Researcher: The target is thioredoxin domain-containing protein 17 from Calyptratae: MVRLEYTKGFDGFEKSISQLAQNNAKLFVYFTGEKDDKGVSWCPDCNVAGPKVEAAVKEFAGDDATFLTVDVGNRPFWKDMKNPFREDSRLKLMVIPTLIRWKTVIRLEGDQCEKPDLLEMFFNED

The starting binder is a nanobody, numbered sequentially rather than by an antibody scheme: EVQLQESGGGLVQAGGSLRLSCAASGRTSSIYFMGWFRQAPGKEREFVAEINIRSGSKYYADSVKGRFTISRDNAKNTVYLQMNSLKPEDTAVYYCAADVGSGSGSEYWGQGTQVTVSS

Predicted complex (target, then binder):
């Protein structure tokens, strides 16, 4: 069973990454917008992608992998073009949802995150 | 192709009020969000307020919470920004923006309307 982790905000992201990247296991990072108390994100594309990403994680991510969900925060924060997620040189995060295989060049952005063939490739590629 | 037209800017004394309007035309059925950004001289464009025109959810920058109210009239494809308790720091060009929910940010922009708050 893949290890599922969750964090919120850029400080949480940095803490989680420093802890989870130590063991050389596969680390998948998923950036998504904050959800309300009904589980609905302000990010429409994230609401479409979320269930498909969850299904792909369960089906294709291996027992040795960790899947980190990063809640980037609310819409005003994301709309600030100087927010730390957008400025971070490791991320260069310009769109959500985004999936990154950490320490590789492999990523899916926007509507790519809802395409089953791309999700299968993303989680299975080695 | 969405066109946005702002109106309602002007000169007002500190403590006063203005109401901005933004009318959308063209392929308006694709719009998820409409809202306002502003740019003061020598500063970067910053988020002010936004409304999800489908759900009615409203979002505000901390600097304007409690003073500004965003609202919509979907029959007219128009959003309004009621600006109360205006401060000289609110002086800026206010831009209407429309977003189709792509997760990248705002997709369409108006020409801008000047708001000047005198002390």
């Amino acid at each position: 069973m893949v290890r599922l982790e969750y964090t919120k905000g850029f400080d949480g992201f940095e803490k989680s990454i420093s802890q989870l990247a130590q063991n050389n296991a596969k680390l998948f990072v998923y950036f998504t917008g904050e959800k309300d108390d009904k589980g609905v994100s302000w990010c429409p594309d994230c609401n479409v992608a979320g269930p498909k990403v969850e299904a792909a994680v369960k089906e294709f991510a291996g027992d040795d992998a960790t899947f980190l969900t990063v809640d980037v925060g609310n819409r005003p924060f994301w709309k600030d073009m100087k927010n730390p997620f957008r400025e971070d040189s490791r991320l260069k995060l310009m769109v959500i949802p985004t999936l990154i295989r950490w320490k590789t060049v492999i990523r899916l952005e926007g509507d790519q995150c809802e395409k089953p063939d791309l999700l299968e490739m993303f989680f299975n590629e080695d | 192709e969405v066109q946005l037209q702002e109106s309602g800017g002007g000169l007002v004394q500190a403590g006063g009020s203005l109401r901005l309007s933004c009318a959308a035309s063209g392929r308006t059925s694709s719009i998820y969000f409409m809202g306002w950004f502003r740019q003061a001289p020598g500063k970067e464009r910053e988020f002010v307020a936004e409304i999800n025109i489908r759900s009615g959810s409203k979002y505000y920058a901390d600097s304007v919470k409690g003073r500004f109210t965003i609202s919509r009239d979907n029959a007219k494809n128009t959003v309004y920004l009621q600006m109360n308790s205006l401060k000289p720091e609110d002086t800026a060009v206010y831009y209407c923006a429309a977003d189709v929910g792509s997760g990248s940010g705002s997709e369409y922009w108006g020409q801008g309307t000047q708001v000047t708050v005198s002390s």

Where does it sit?

Modeller: It covers target Trp42, Pro44 and Asp45, a basic stretch containing Arg75, Lys79, Lys82 and Arg86, and a loop carrying Val95 and Ile96. All structures and effects on binding here come from computation, not experiment.

Researcher: What does changing binder phenylalanine 33 to glutamine do?

Modeller: Predicted binding is far weaker. This CDR1 ring lies against target Pro44 and Arg75, and the variant has no reliable pose. A flexible, polar amide probably cannot replace that flat packing surface.

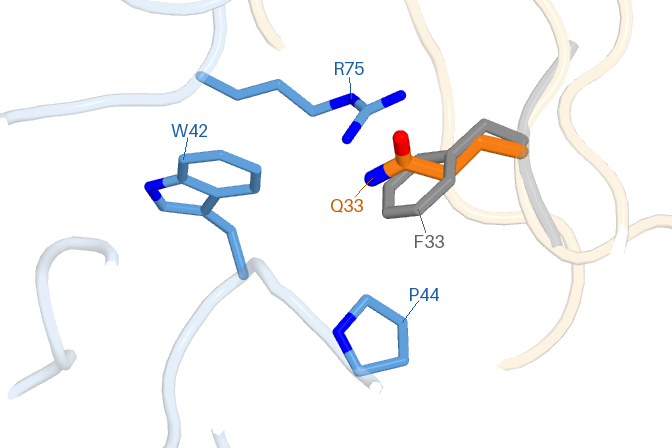
Phenylalanine 33 to glutamine near target Trp42, Pro44 and Arg75, with the old side chain gray, the new orange and target residues blue. In every panel, a dashed line is a polar contact in that particular model; only those that persist from model to model count as bonds in the text.

Researcher: And phenylalanine 33 to tyrosine with glycine 103 to tryptophan?

Modeller: The pair is expected to reduce affinity relative to the start. In CDR3, Gly103 makes backbone hydrogen bonds to target Trp78 and Ile96. An indole might crowd that approach, but the new pose is uncertain and either substitution could be responsible.

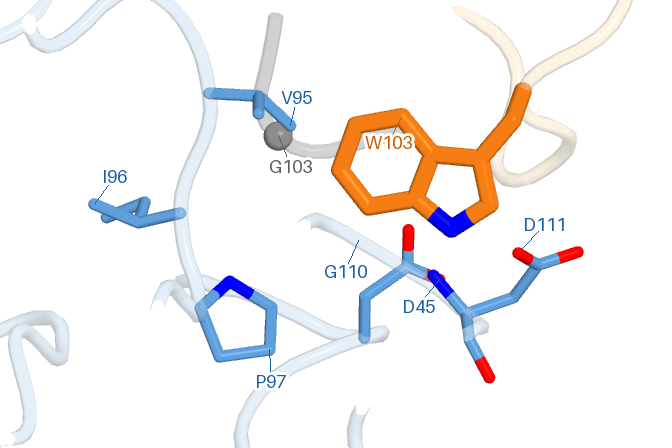
Glycine 103 to tryptophan, overlaid on the earlier pose near target Asp45, Val95 and Ile96.

Researcher: What about serine 55 to aspartate, glycine 101 to phenylalanine, glycine 103 to serine and glycine 105 to leucine?

Modeller: Predicted binding is stronger, making this design the current lead. Gly105 only grazes target Lys79, whereas Leu105 rests against target Arg86. Ser103 keeps the backbone bond to target Trp78 but not Ile96, and binder Ser104 loses its bond to Arg86. Neither Asp55 nor Phe101 makes steady contact. Leucine's added packing may help, though no substitution is isolated.

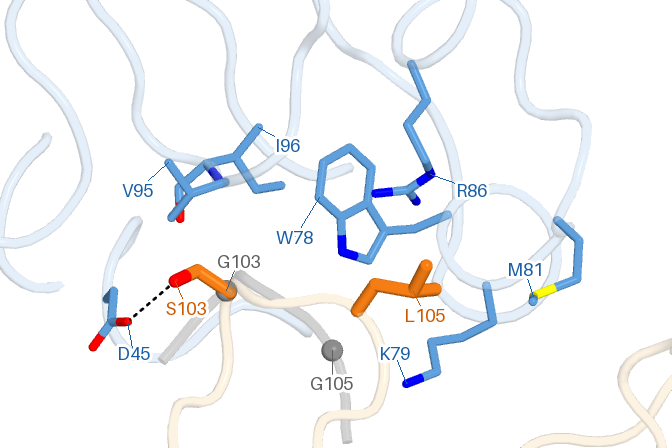
Glycine 103 to serine and glycine 105 to leucine, with target Trp78, Lys79, Arg86 and Ile96.

Researcher: From there, tyrosine 32 to phenylalanine with serine 106 to asparagine?

Modeller: That is expected to reduce affinity sharply. Phe32 still meets target Pro44, but position 106 loses its hydrogen bond to target Lys79. The pose shifts: binder Glu107 forms a salt bridge with Lys79, while Ser103 and Leu105 release target Trp78 and Arg86.

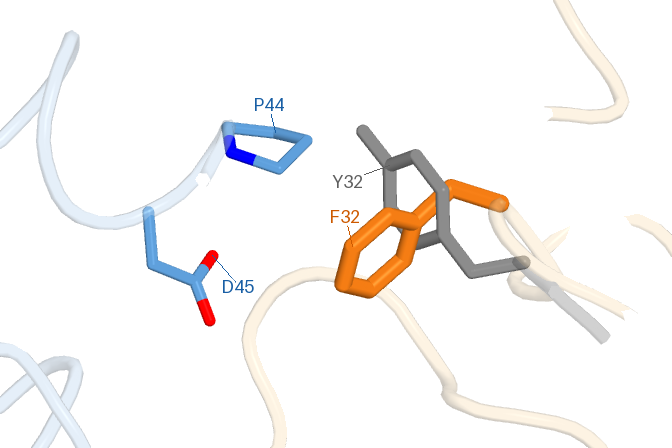
Tyrosine 32 to phenylalanine beside target Pro44 and Asp45.

Researcher: How about phenylalanine 33 to leucine and serine 103 to lysine?

Modeller: Much weaker binding is predicted, with no dependable pose. Leucine removes the ring lying against target Arg75. Lysine adds length and positive charge where the binder's backbone bonds to target Trp78. Either could hurt.

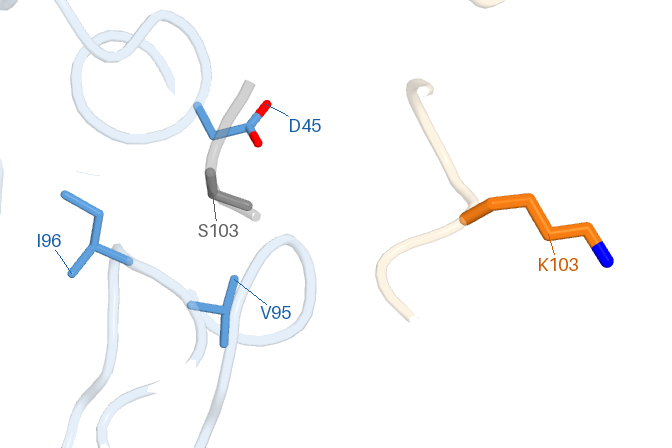
Serine 103 to lysine, overlaid near target Asp45, Val95 and Ile96.

Researcher: Tyrosine 59 to tryptophan, aspartate 99 to glutamine, serine 102 to asparagine and leucine 105 to tryptophan?

Modeller: Together they are expected to reduce affinity greatly. In the current lead, Tyr59 contacts target Trp42, Arg75 and Pro76, Asp99 pairs with target Arg75 and Lys79, Leu105 meets target Arg86, and Ser102 only brushes the surface. Lost charge and added bulk are both plausible causes, but the new contacts are unresolved.

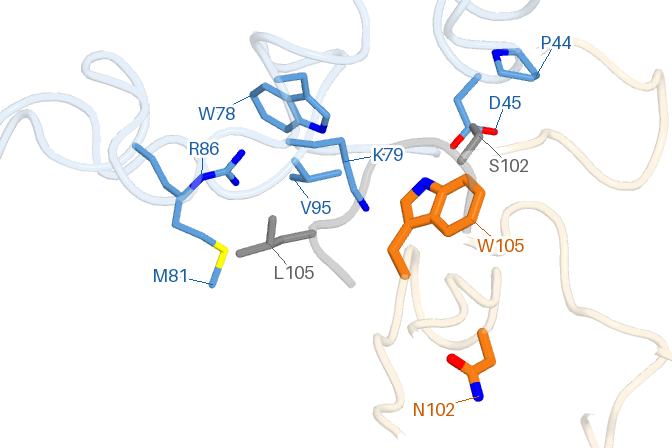
Leucine 105 to tryptophan and serine 102 to asparagine, overlaid near target Asp45, Lys79 and Arg86.

Researcher: What does serine 106 to asparagine do alone?

Modeller: Predicted binding is weaker. The hydrogen bond to target Lys79 disappears again, as do the contacts of Ser103 and Leu105 with target Trp78 and Arg86, although Phe101 gains packing against target Pro44. The larger side chain may unsettle CDR3.

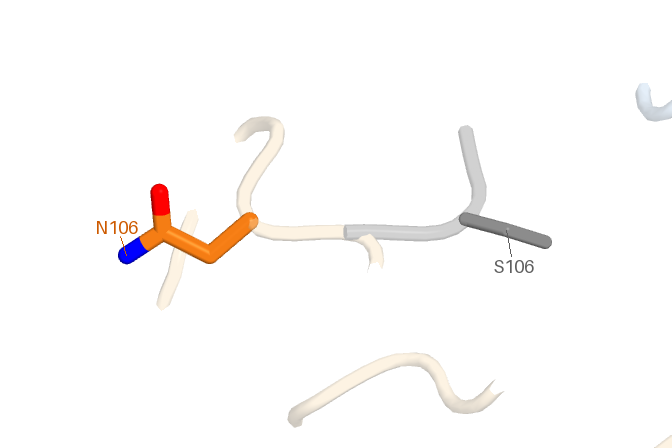
Serine 106 to asparagine, with the old binder laid onto the new pose.

Researcher: And phenylalanine 33 to tyrosine with aspartate 99 to lysine?

Modeller: Predicted binding is far weaker, and the placement is uncertain. Tyrosine adds a hydroxyl to the ring beside target Arg75, while lysine replaces the acid bridging target Arg75 and Lys79. Repulsion is a reasonable guess, but tyrosine may contribute too.

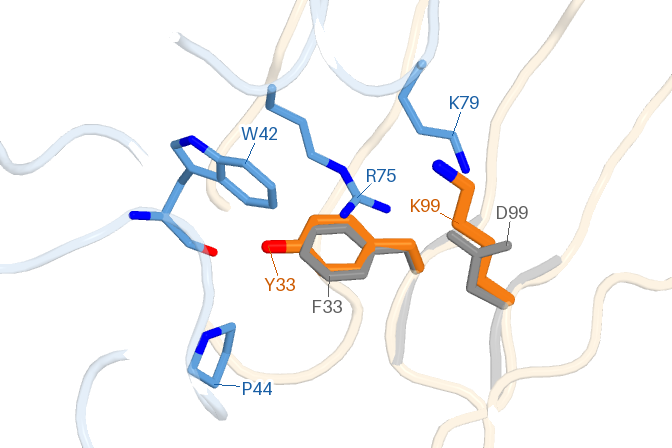
Phenylalanine 33 to tyrosine and aspartate 99 to lysine, overlaid near target Pro44, Arg75 and Lys79.

Researcher: Glutamate 50 to arginine?

Modeller: This substitution is expected to reduce affinity severely. Glu50 in CDR2 forms salt bridges with target Arg75 and Lys79. Arginine would bring a third positive charge to that pair, which likely explains why no convincing pose emerges.

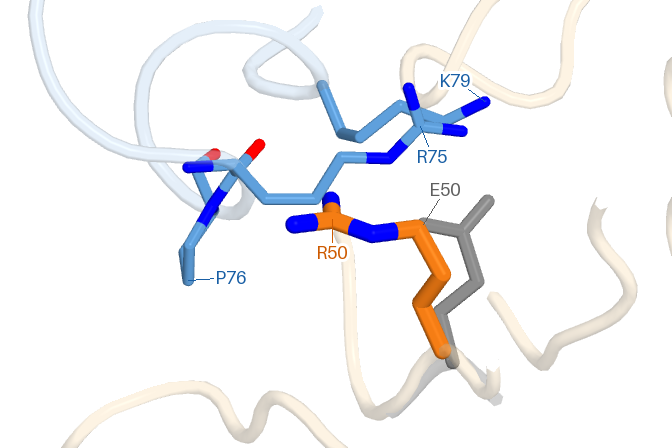
Glutamate 50 to arginine, overlaid near target Arg75, Pro76 and Lys79.

Researcher: What about leucine 105 to tyrosine?

Modeller: Binding is predicted to be much weaker. Leucine nestles against target Arg86, whereas the tyrosine design has no settled pose. A longer, rigid ring may not fit that space.

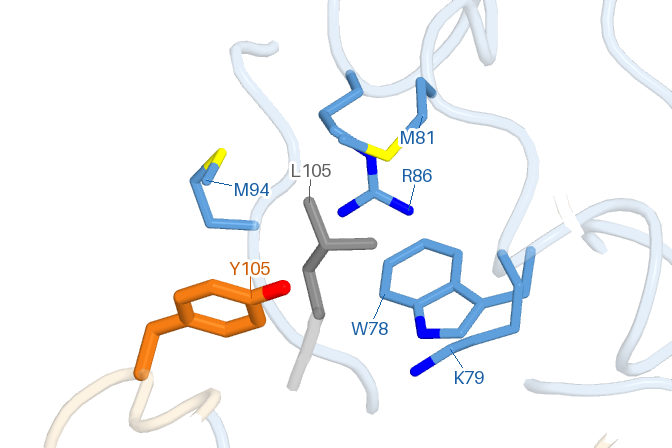
Leucine 105 to tyrosine, overlaid near target Lys79, Met81 and Arg86.

Researcher: And tyrosine 32 to phenylalanine, phenylalanine 33 to methionine, serine 102 to aspartate and serine 103 to proline?

Modeller: The set is expected to reduce affinity steeply, leaving the pose in doubt. Position 32 loses its hydroxyl near target Pro44, and position 33 its ring against target Arg75. Aspartate might repel target Asp45, which Ser102 brushes, and proline could distort the backbone that bonds to target Trp78. No single cause can be assigned.

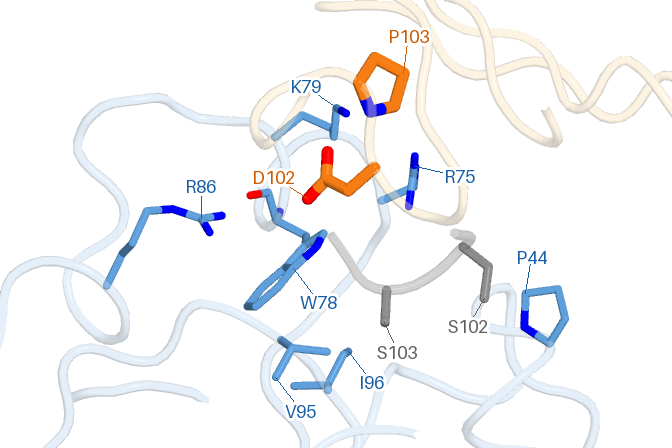
Serine 102 to aspartate and serine 103 to proline, overlaid near target Pro44, Arg75, Trp78 and Ile96.

Researcher: Valine 100 to glycine?

Modeller: It is expected to enhance affinity, and this design becomes the current lead. Neither residue contacts the target steadily, but neighbouring Phe101 now lies against target Pro44, Asp45 and Val48, while Ser106 loses its bond to target Lys79. Glycine's flexibility may let the loop lay that ring down.

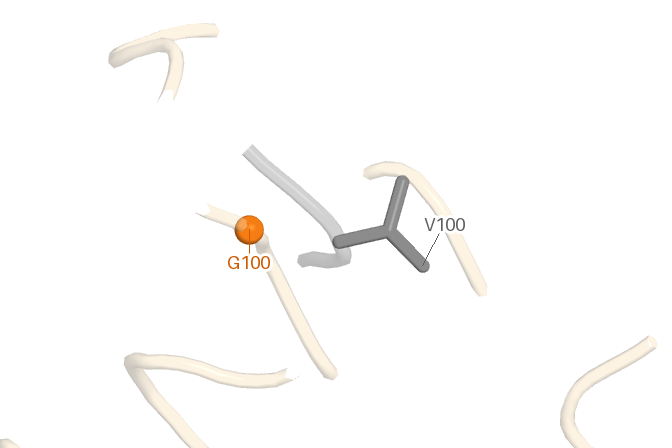
Valine 100 to glycine in the binder.

Researcher: How do tyrosine 32 to tryptophan and serine 57 to asparagine fare?

Modeller: Predicted binding is stronger, so both join the current lead. Trp32 keeps the contact with target Pro44, and position 57 still has no steady partner. Ser103 gains a backbone bond to target Asp45, and Ser106 regains target Lys79. Binder Ser103, Ser104 and Leu105 lose contacts with target Trp42, Trp78 and Lys79, respectively. The broader ring may cover proline better, but its effect is not isolated.

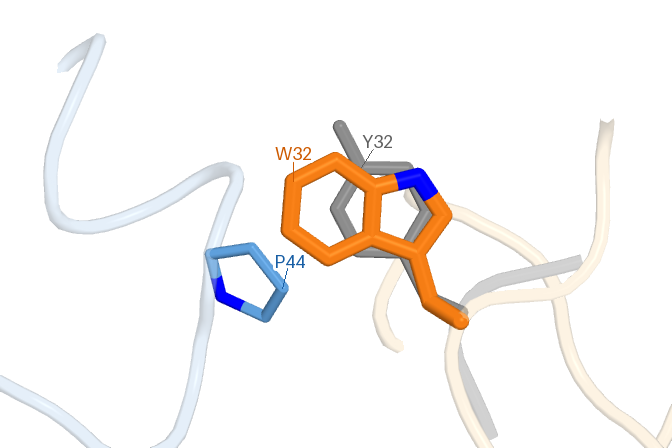
Tyrosine 32 to tryptophan beside target Pro44.

Researcher: Then tryptophan 32 to phenylalanine, phenylalanine 33 to valine, serine 102 to asparagine and serine 104 to arginine?

Modeller: Far weaker binding is predicted, without a trustworthy pose. The CDR1 side chains covering target Pro44 and Arg75 shrink. Meanwhile, larger residues replace Ser102, which skims target Asp45 and Val95, and Ser104, which rests on Val95. These effects cannot be separated.

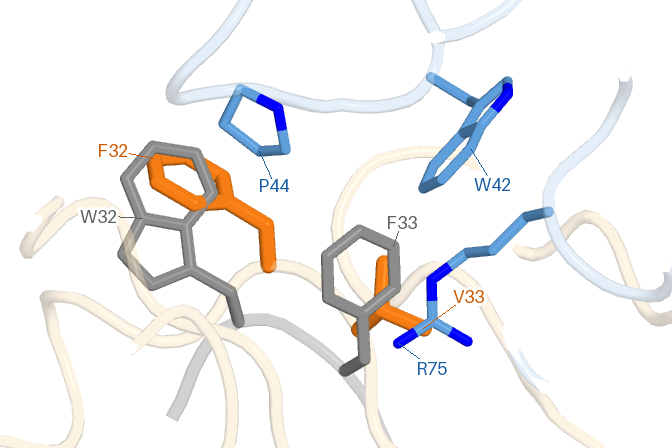
Phenylalanine 33 to valine and tryptophan 32 to phenylalanine, with target Trp42, Pro44 and Arg75.

Researcher: And serine 106 to alanine?

Modeller: This is expected to enhance affinity and is kept. Alanine gives up the hydrogen bond to target Lys79 and hardly touches it, but binder Glu50 gains packing there. Hydrogen bonding to target Asp45 passes from Ser103 to Ser102 and the Phe101 backbone. Given asparagine's result in an earlier lead, small size may matter more here than a hydrogen bond.

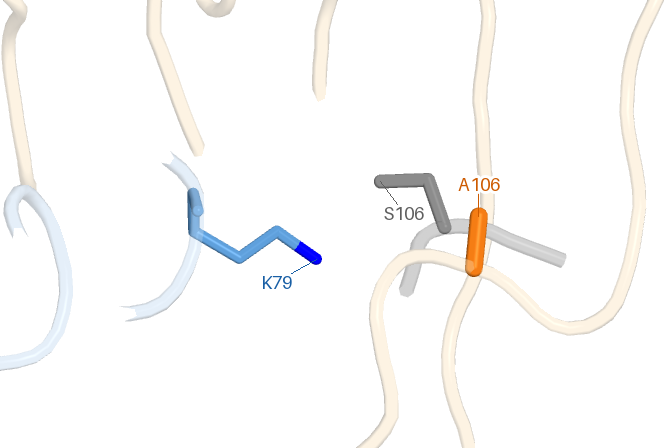
Serine 106 to alanine beside target Lys79.

Researcher: Which design is best overall?

Modeller: That one, with predicted binding far stronger than at the start. It carries Trp32, Asp55, Asn57, Gly100, Phe101, Ser103, Leu105 and Ala106: EVQLQESGGGLVQAGGSLRLSCAASGRTSSIWFMGWFRQAPGKEREFVAEINIRDGNKYYADSVKGRFTISRDNAKNTVYLQMNSLKPEDTAVYYCAADGFSSSLAEYWGQGTQVTVSS

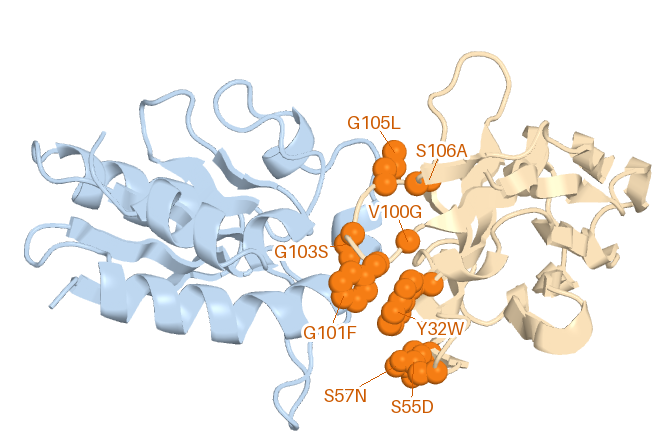
The final complex, with the target pale blue, the binder pale orange and changed side chains as orange spheres.

Researcher: So what does this target want from a binder?

Modeller: The predictions favor acids facing its basic stretch: binder Glu50 pairs with target Arg75 and Lys79, Asp99 with Arg75, and Glu44 with Lys82. Binder aromatics surround them. Trp32, Phe33 and Phe101 cover target Pro44, Tyr59 meets target Trp42, Arg75 and Pro76, and framework Phe37 and Phe47 lie against target Lys79.

In CDR3, the predictions favor glycine at 100, leucine over tyrosine at 105 and alanine at 106, with serines at 102 to 104 bonding to target Asp45, Ile96 and Trp78, largely through backbone. They argue against positive charge at 50, losing the ring at 33 and asparagine at 106. Removing the acid at 99 or enlarging those serines also looks unfavorable, though that evidence comes only from combined substitutions.